Tuning an antibody against a charged surface of a phosphohexomutase domain

A surface crowded with lysine, arginine and glutamate poses a chemical problem for an antibody. Charged groups give up favorable contacts with water when buried, and the nonpolar side chains among them need partners that fit. The target here was such a surface, formed by helices and loops of an alpha-D-phosphohexomutase alpha/beta/alpha domain-containing protein from the Parcubacteria group. All structures and binding effects were computed rather than measured, and they could be mistaken.

Target sequence: MAEIFRANDIRGLYLSEINKALAFKVGEALANIFADGIVVIAHDARRGAKVLTEALVEGFQRGWKEQRKIHALKIIGLATTPMFYFFVNRFKASGGVMVTASHNPPEYNGFKIVKEGAVVLSPAIIKESIRN

Starting antibody Fv: VH: EVQLQESGPSLVKPSQTLSLTCSVTGDSITEDEWSWIRKFPGNKLEYMGYIEVEGDAKYHPSLKSRISITRDTSKNQYYLQLNSVTTEDTATYYCARSNMRYWGQGTSVTVSS VL: DIVLTQSPATLSVTPGDSVSLSCRASQSVDKFFHWYQQKSHESPRLLIKYIVLQESGIPSRFSGSGSGTDFTLSINSVETEDFGMYFCQQDYVFPYTFGGGTKLEIK

A model of the two together, with the target as the first chain:
């Protein structure tokens, strides 16, 4: 539970820790954090990438439901982390989320969160809104 | 784009095994979760279970002793087996993608002697 | 198991009427609550997801509201193509469950 929120990303065991419900809540929370504009979404080839990405997108949509601002998702699909950073900058995005667990064993997944400029955003900023 | 189609027998005798196939086109079954749902006479829906990305299945507790959901990734198909059927298993059976945006057309199965 | 109780079981209306369909959960389902329509001889069709998000291609006369355990599907100015069955569904806690349905029929 608490150990999935790391210094630079969210990660843990796919299904038991990192699942559709969490992905939805991450998206919903970040919808309230990111400024107006484009949010880039990407994933790597890990287990559950598509399932988690869909839930994440739906979370953004739910969080944006009550907002009267311009929002757009740029879903780039399968990408490497450097490609993800490139597109965040290329689109001048206000933020981005990559569904990945970097070098962890194959049964792990997670979320890497960046703000404008592809600067890492600590998941601590959304930890409390997800826990309750 | 994503399409699902159920196939299998329309009539099964009590105590036999019901076997159904869901054929999926427009997406790979290894990249999502896939469900079986049934609708009984009287319009009651039951979520029977699903097969997750890893190939493991989750089953409704009332069915867990006699249900099996499996897949064949080379054919892009997944399957339902329901053992020891009774007349109370008479229903329309649907396959669906786990977010239930995409459903098959349904296949009517009657369990009768 | 989370029980979803829909009411009324049958709702008889004239085209043009506005109606509300109720679904009550036996415990909180957070926002993991959805509405489906099923017309005769068709598969179920997702209408509203996550309580309030209208699925793509669904007419604007359909809307959802509620929270926690009490949920409502509203149809402003019912059209003849809207008659059929309506089901609520939760996917918060497995096993996922459906309500018993509300039949919307012509008066």
């Amino acid at each position: 539970m608490a150990e999935i929120f790391r210094a630079n990303d969210i990660r843990g065991l796919y299904l038991s820790e990192i699942n559709k419900a969490l992905a939805f809540k991450v998206g919903e929370a970040l919808a309230n954090i990111f400024a107006d504009g484009i949010v880039v979404i990407a994933h790597d080839a890990r287990r559950g990438a598509k399932v988690l990405t869909e839930a994440l997108v739906e979370g953004f949509q739910r969080g944006w439901k009550e907002q009267r601002k311009i929002h757009a998702l740029k879903i780039i699909g399968l990408a490497t982390t450097p490609m993800f950073y490139f597109f965040v900058n290329r689109f001048k995005a206000s933020g981005g989320v990559m569904v990945t667990a970097s070098h962890n064993p194959p049964e792990y997944n997670g979320f890497k969160i960046v703000k404008e400029g592809a600067v890492v955003l600590s998941p601590a900023i959304i930890k409390e809104s997800i826990r309750n | 784009e994503v399409q699902l189609q159920e196939s299998g027998p329309s009539l099964v005798k009590p105590s036999q095994t019901l076997s159904l196939t869901c054929s999926v086109t427009g997406d790979s079954i290894t990249e999502d979760e896939w469900s079986w749902i049934r609708k009984f006479p009287g319009n009651k829906l039951e979520y029977m279970g699903y097969i997750e990305v890893e190939g493991d299945a989750k089953y409704h507790p009332s069915l867990k002793s006699r249900i099996s959901i499996t897949r064949d990734t080379s054919k892009n198909q997944y399957y339902l087996q329901l053992n020891s059927v009774t007349t109370e298993d008479t229903a329309t059976y649907y396959c669906a993608r786990s977010n239930m945006r995409y459903w098959g057309q349904g296949t009517s199965v009657t369990v009768s002697s | 198991d989370i029980v979803l109780t829909q009411s009324p079981a049958t709702l008889s209306v004239t085209p043009g009427d506005s109606v509300s369909l109720s679904c009550r959960a036996s415990q909180s389902v957070d926002k993991f609550f959805h509405w489906y329509q099923q017309k005769s001889h068709e598969s179920p069709r997702l209408l509203i997801k996550y309580i309030v998000l209208q699925e793509s291609g669904i007419p604007s006369r359909f809307s959802g509201s509620g929270s926690g355990t009490d949920f409502t599907l509203s149809i402003n100015s019912v059209e003849t193509e809207d008659f059929g069955m309506y089901f609520c569904q939760q996917d918060y806690v497995f096993p996922y469950t459906f309500g018993g349905g509300t039949k919307l029929e012509i008066k």

Residues are numbered sequentially along each chain, not by an antibody scheme. The starting design served as the first lead.

The first round combined heavy-chain R97Y with light-chain F32L. R97, in CDR-H3, had formed a salt bridge with target E54, and F32, in CDR-L1, had rested against target A21 and F24. The variant scored far below the current lead and was dropped. No reliable pose emerged. Losing either the charge pair or the aromatic packing could have been responsible.

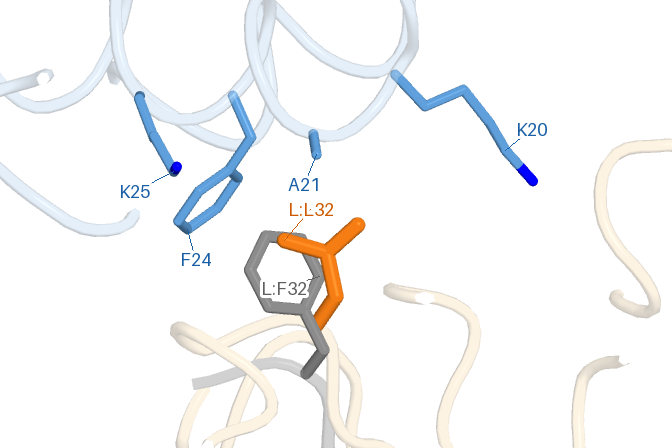
Light-chain F32L near target K20, A21, F24 and K25, with the old side chain gray, the new one orange and target residues blue. Here and below, any dashes link polar atoms that lie close in one sampled model; the text goes by what most predictions agree on, which may be fewer bonds.

Round two paired light-chain F32Y and Y50A. F32 had covered target A21 and F24. Y50, in CDR-L2, had lain against target F24 and E58, with a hydrogen bond to E58 and a backbone hydrogen bond with R62. Predicted binding was far weaker, and the pair was discarded. The complex could not be modelled with confidence. Alanine removed a whole ring, a plausible cost, but the tyrosine at 32 may also have contributed.

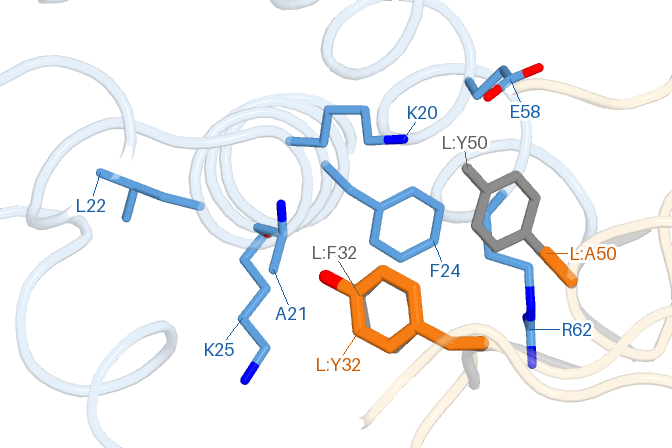
Light-chain F32Y and Y50A, laid onto the earlier design's pose, with target A21, F24, K25, E58 and R62.

Round three tested heavy-chain R97N alone, replacing the arginine that paired with target E54. Predicted affinity fell, so arginine stayed. Asparagine made no lasting contact with the target, probably being too short and lacking the charge to hold the glutamate. Heavy-chain V53 gained contact with target Y14 and heavy-chain D32 no longer sat near E54, but these shifts did not compensate.

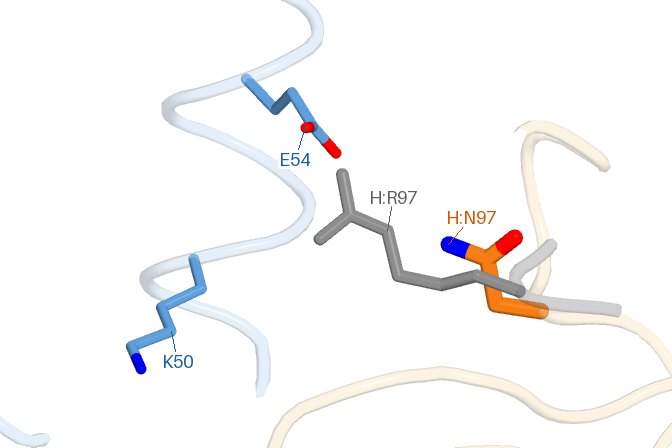
Heavy-chain R97N with target K50 and E54.

In round four, light-chain Y50S replaced the ring lying on target F24 and E58 with a small polar side chain. The substitution was computed to be strongly unfavorable and was not kept. The pose became uncertain, suggesting that a hydroxyl alone could not stand in for the broad aromatic surface.

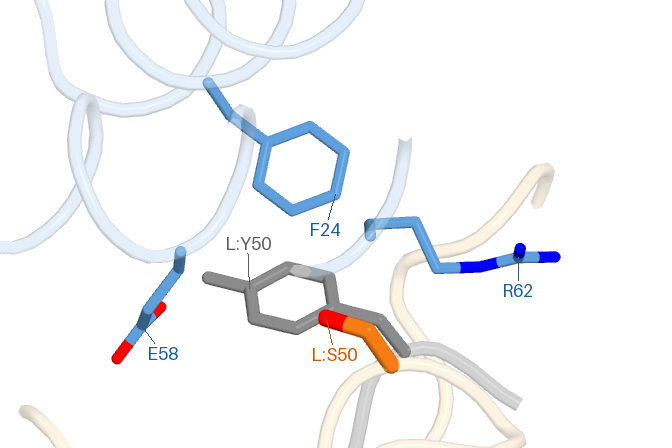
Light-chain Y50S with target F24, E58 and R62.

Round five made heavy-chain E33V and E52D. E33, in CDR-H1, had formed a salt bridge with target K20, while E52, in CDR-H2, had leaned on target L15. This variant scored far below the current lead and was set aside. It yielded no dependable pose, leaving it unclear whether removing one charge or shortening the other side chain mattered more.

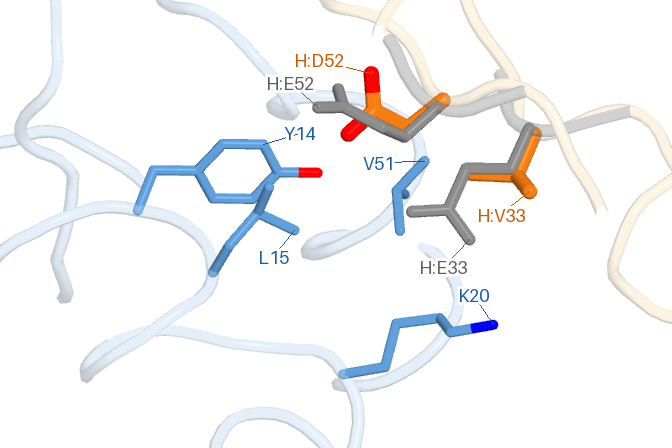
Heavy-chain E33V and E52D, laid onto the earlier design's pose, with target Y14, L15, K20 and V51.

Round six reversed a charge in CDR-H2 with heavy-chain E54R. The glutamate had lain along target R47 and formed a salt bridge with it. Predicted affinity rose, and the variant became the current lead. The arginine only grazed target Y14, L15 and R47, so its own contacts did not explain the gain. Elsewhere, heavy-chain V53 reached target Y14 and light-chain F32 reached target K25. The original salt bridge was apparently dispensable.

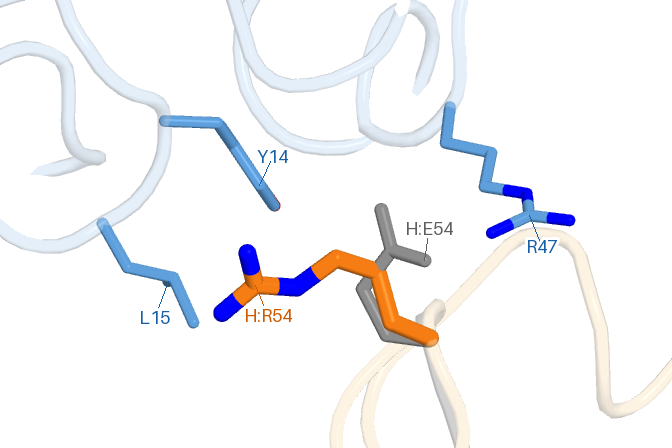
Heavy-chain E54R with target Y14, L15 and R47.

Round seven combined heavy-chain R54F with light-chain V52I. R54 had brushed the target loops, and V52, in CDR-L2, had touched target R62. Predicted binding was stronger, and both substitutions were carried forward. F54 settled against target Y14 and R47, I52 reached target K65 as well as R62, and heavy-chain E33 gained a hydrogen bond to Y14. An aromatic ring can pack well with tyrosine and arginine, and isoleucine adds nonpolar reach, but neither substitution could be credited separately.

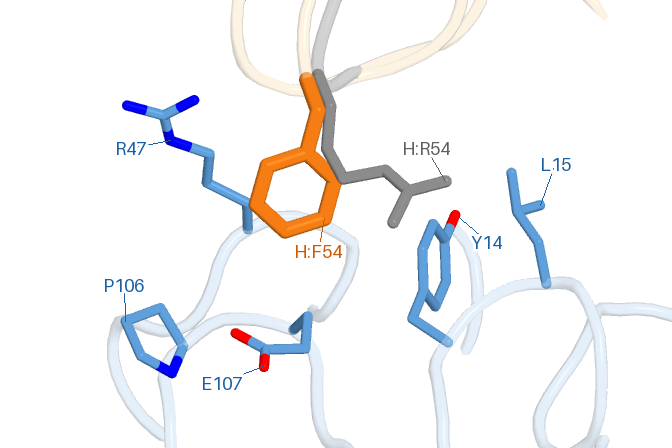
Heavy-chain R54F with target Y14, L15, R47, P106 and E107.

Round eight introduced heavy-chain E33R. In the current lead, this glutamate paired with target K20, hydrogen-bonded to Y14 and touched V51. Predicted affinity fell sharply, and glutamate was retained. The arginine merely skimmed target L15 and V51, and new contacts from heavy-chain D27 and D32 did not offset the loss. Placing a positive charge where K20 had found a negative partner was the likely cause.

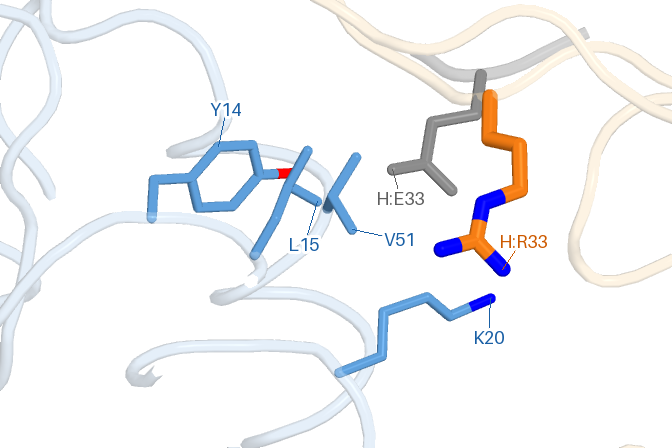
Heavy-chain E33R with target Y14, L15, K20 and V51.

Round nine joined heavy-chain N99D to light-chain Y50S. N99, in CDR-H3, had hydrogen-bonded to target E54, and Y50 still contacted target F24, E58 and R62. The pair scored below the current lead and was rejected. D99 put a negative charge beside target E54, while heavy-chain R97 lost its salt bridge there and heavy-chain E33 lost its bond to Y14. S50 kept contact with F24 and the backbone bond with R62 but let go of E58. Repulsion and lost packing could both have contributed. The contacts did not explain why the drop was milder than with Y50S in the earlier design.

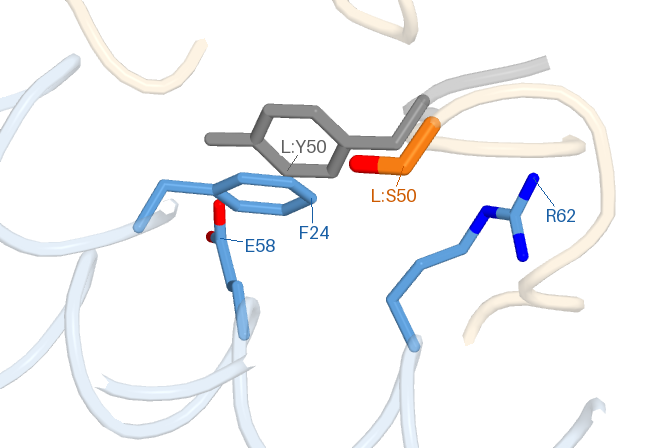
Light-chain Y50S with target F24, E58 and R62.

Round ten tried heavy-chain E31M in CDR-H1, where the glutamate had rested on target K50 and paired with its charge. Predicted affinity was essentially unchanged, and the current lead stood. Methionine made only glancing contact with target R46, K50 and V51. Heavy-chain D27 took up a salt bridge with K50 and heavy-chain V53 gained a backbone hydrogen bond with R47, which may have balanced the loss.

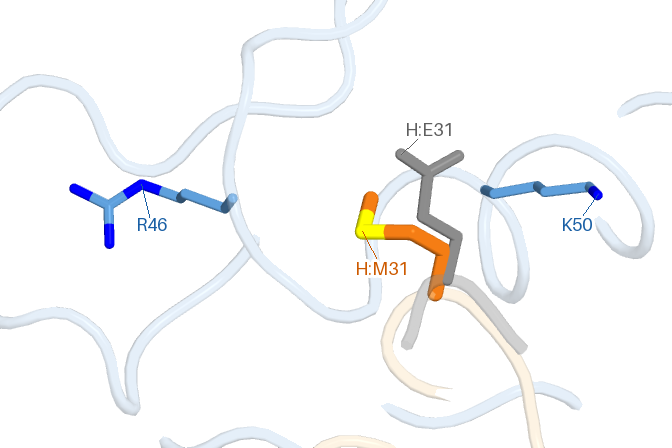
Heavy-chain E31M with target R46 and K50.

Round eleven changed the neighboring position with heavy-chain D32F. The aspartate had sat close to the like charge of target E54. The substitution was computed to be favorable and joined the current lead. Phenylalanine lay against target K50 and E54, although heavy-chain R101 lost a salt bridge with E54. The gain probably came from relieving repulsion while covering the carbon-rich stems of the charged side chains.

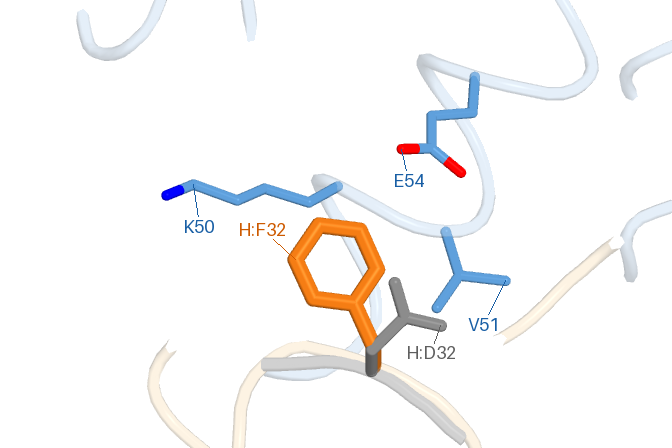
Heavy-chain D32F with target K50, V51 and E54.

In round twelve, light-chain Y50F removed the hydroxyl from the ring that lay on target F24 and hydrogen-bonded to E58. The variant scored about level with the current lead, so tyrosine remained. Phenylalanine lost that hydrogen bond but preserved the packing on F24 and E58 and the backbone bond with R62. Together with the serine results, this suggested that the ring mattered more than the hydroxyl.

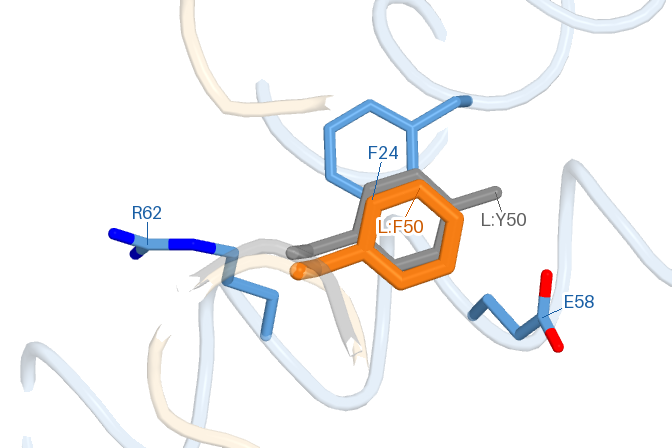
Light-chain Y50F with target F24, E58 and R62.

Round thirteen combined heavy-chain E33L and light-chain I52T. E33 had paired with target K20 and touched V51, and I52 had nestled against target R62, K65 and E66. Predicted binding was weaker, and neither was adopted. Leucine kept the V51 contact without the salt bridge, while threonine traded packing for hydrogen bonds to R62 and E66. Either change could have been costly, though every variant lacking E33 had fared worse.

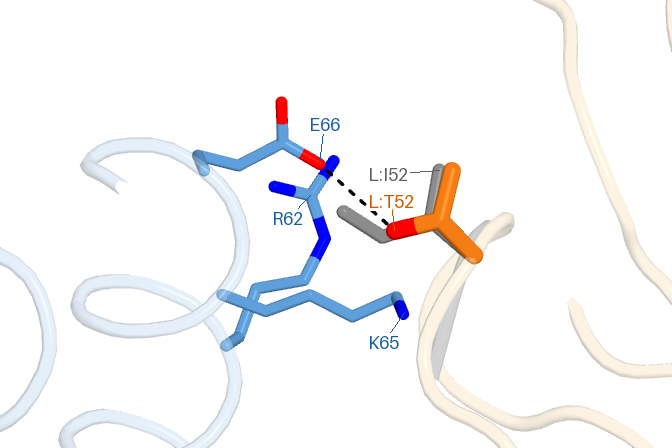
Light-chain I52T with target R62, K65 and E66.

Round fourteen tested light-chain F32Y alone, at the ring now covering target A21, F24 and K25. Predicted affinity was lower, and phenylalanine stayed. Tyrosine kept those contacts and added a hydrogen bond to the A21 backbone, but light-chain D30 lost its salt bridge with K25. The new bond may not have repaid that loss and the cost of taking a hydroxyl out of water.

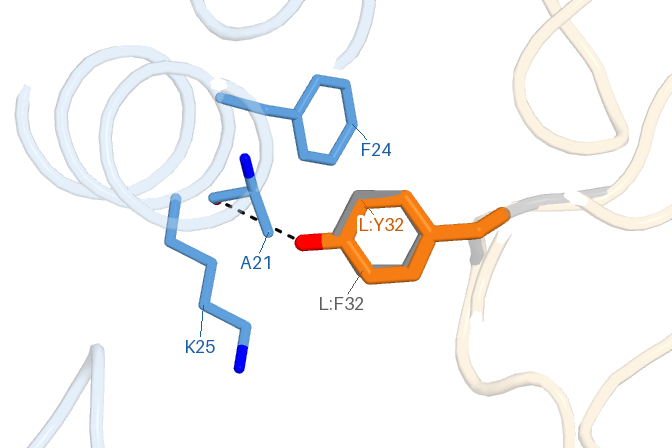
Light-chain F32Y with target A21, F24 and K25.

The best design overall was the lead from round eleven, carrying heavy-chain D32F and E54F and light-chain V52I. It scored far above the starting design, and its interface was predicted with confidence.

Final antibody Fv: VH: EVQLQESGPSLVKPSQTLSLTCSVTGDSITEFEWSWIRKFPGNKLEYMGYIEVFGDAKYHPSLKSRISITRDTSKNQYYLQLNSVTTEDTATYYCARSNMRYWGQGTSVTVSS VL: DIVLTQSPATLSVTPGDSVSLSCRASQSVDKFFHWYQQKSHESPRLLIKYIILQESGIPSRFSGSGSGTDFTLSINSVETEDFGMYFCQQDYVFPYTFGGGTKLEIK

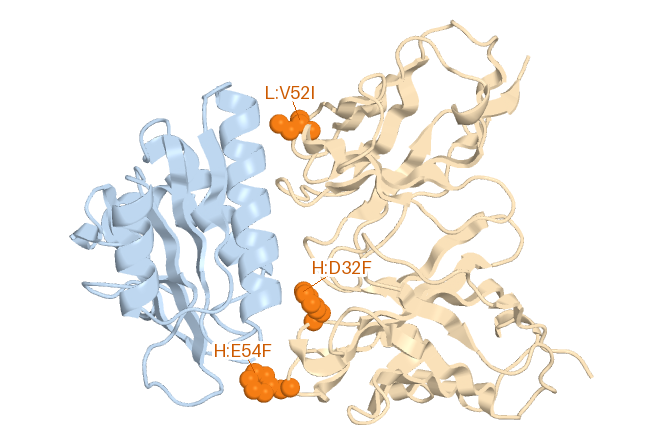
The whole final complex, with the target pale blue, the antibody pale orange and side chains that differ from the start shown as orange spheres.

Against this target, the predictions favored selected charge pairs supported by aromatic packing. The pairs to preserve were heavy-chain R97 with target E54 and, on less direct evidence, heavy-chain E33 with target K20. Rings suited light-chain 50, as tyrosine or phenylalanine over target F24 and E58, light-chain 32, as phenylalanine over A21, F24 and K25, and heavy-chain 32, as phenylalanine against K50 and E54. Heavy-chain F54 against target Y14 and R47 and light-chain I52 against R62 and K65 were favored as a pair, while heavy-chain 31 tolerated losing its charge. The predictions argued against acidic side chains beside target E54, a positive charge at heavy-chain 33, a small residue at light-chain 50 and an added hydroxyl at light-chain 32.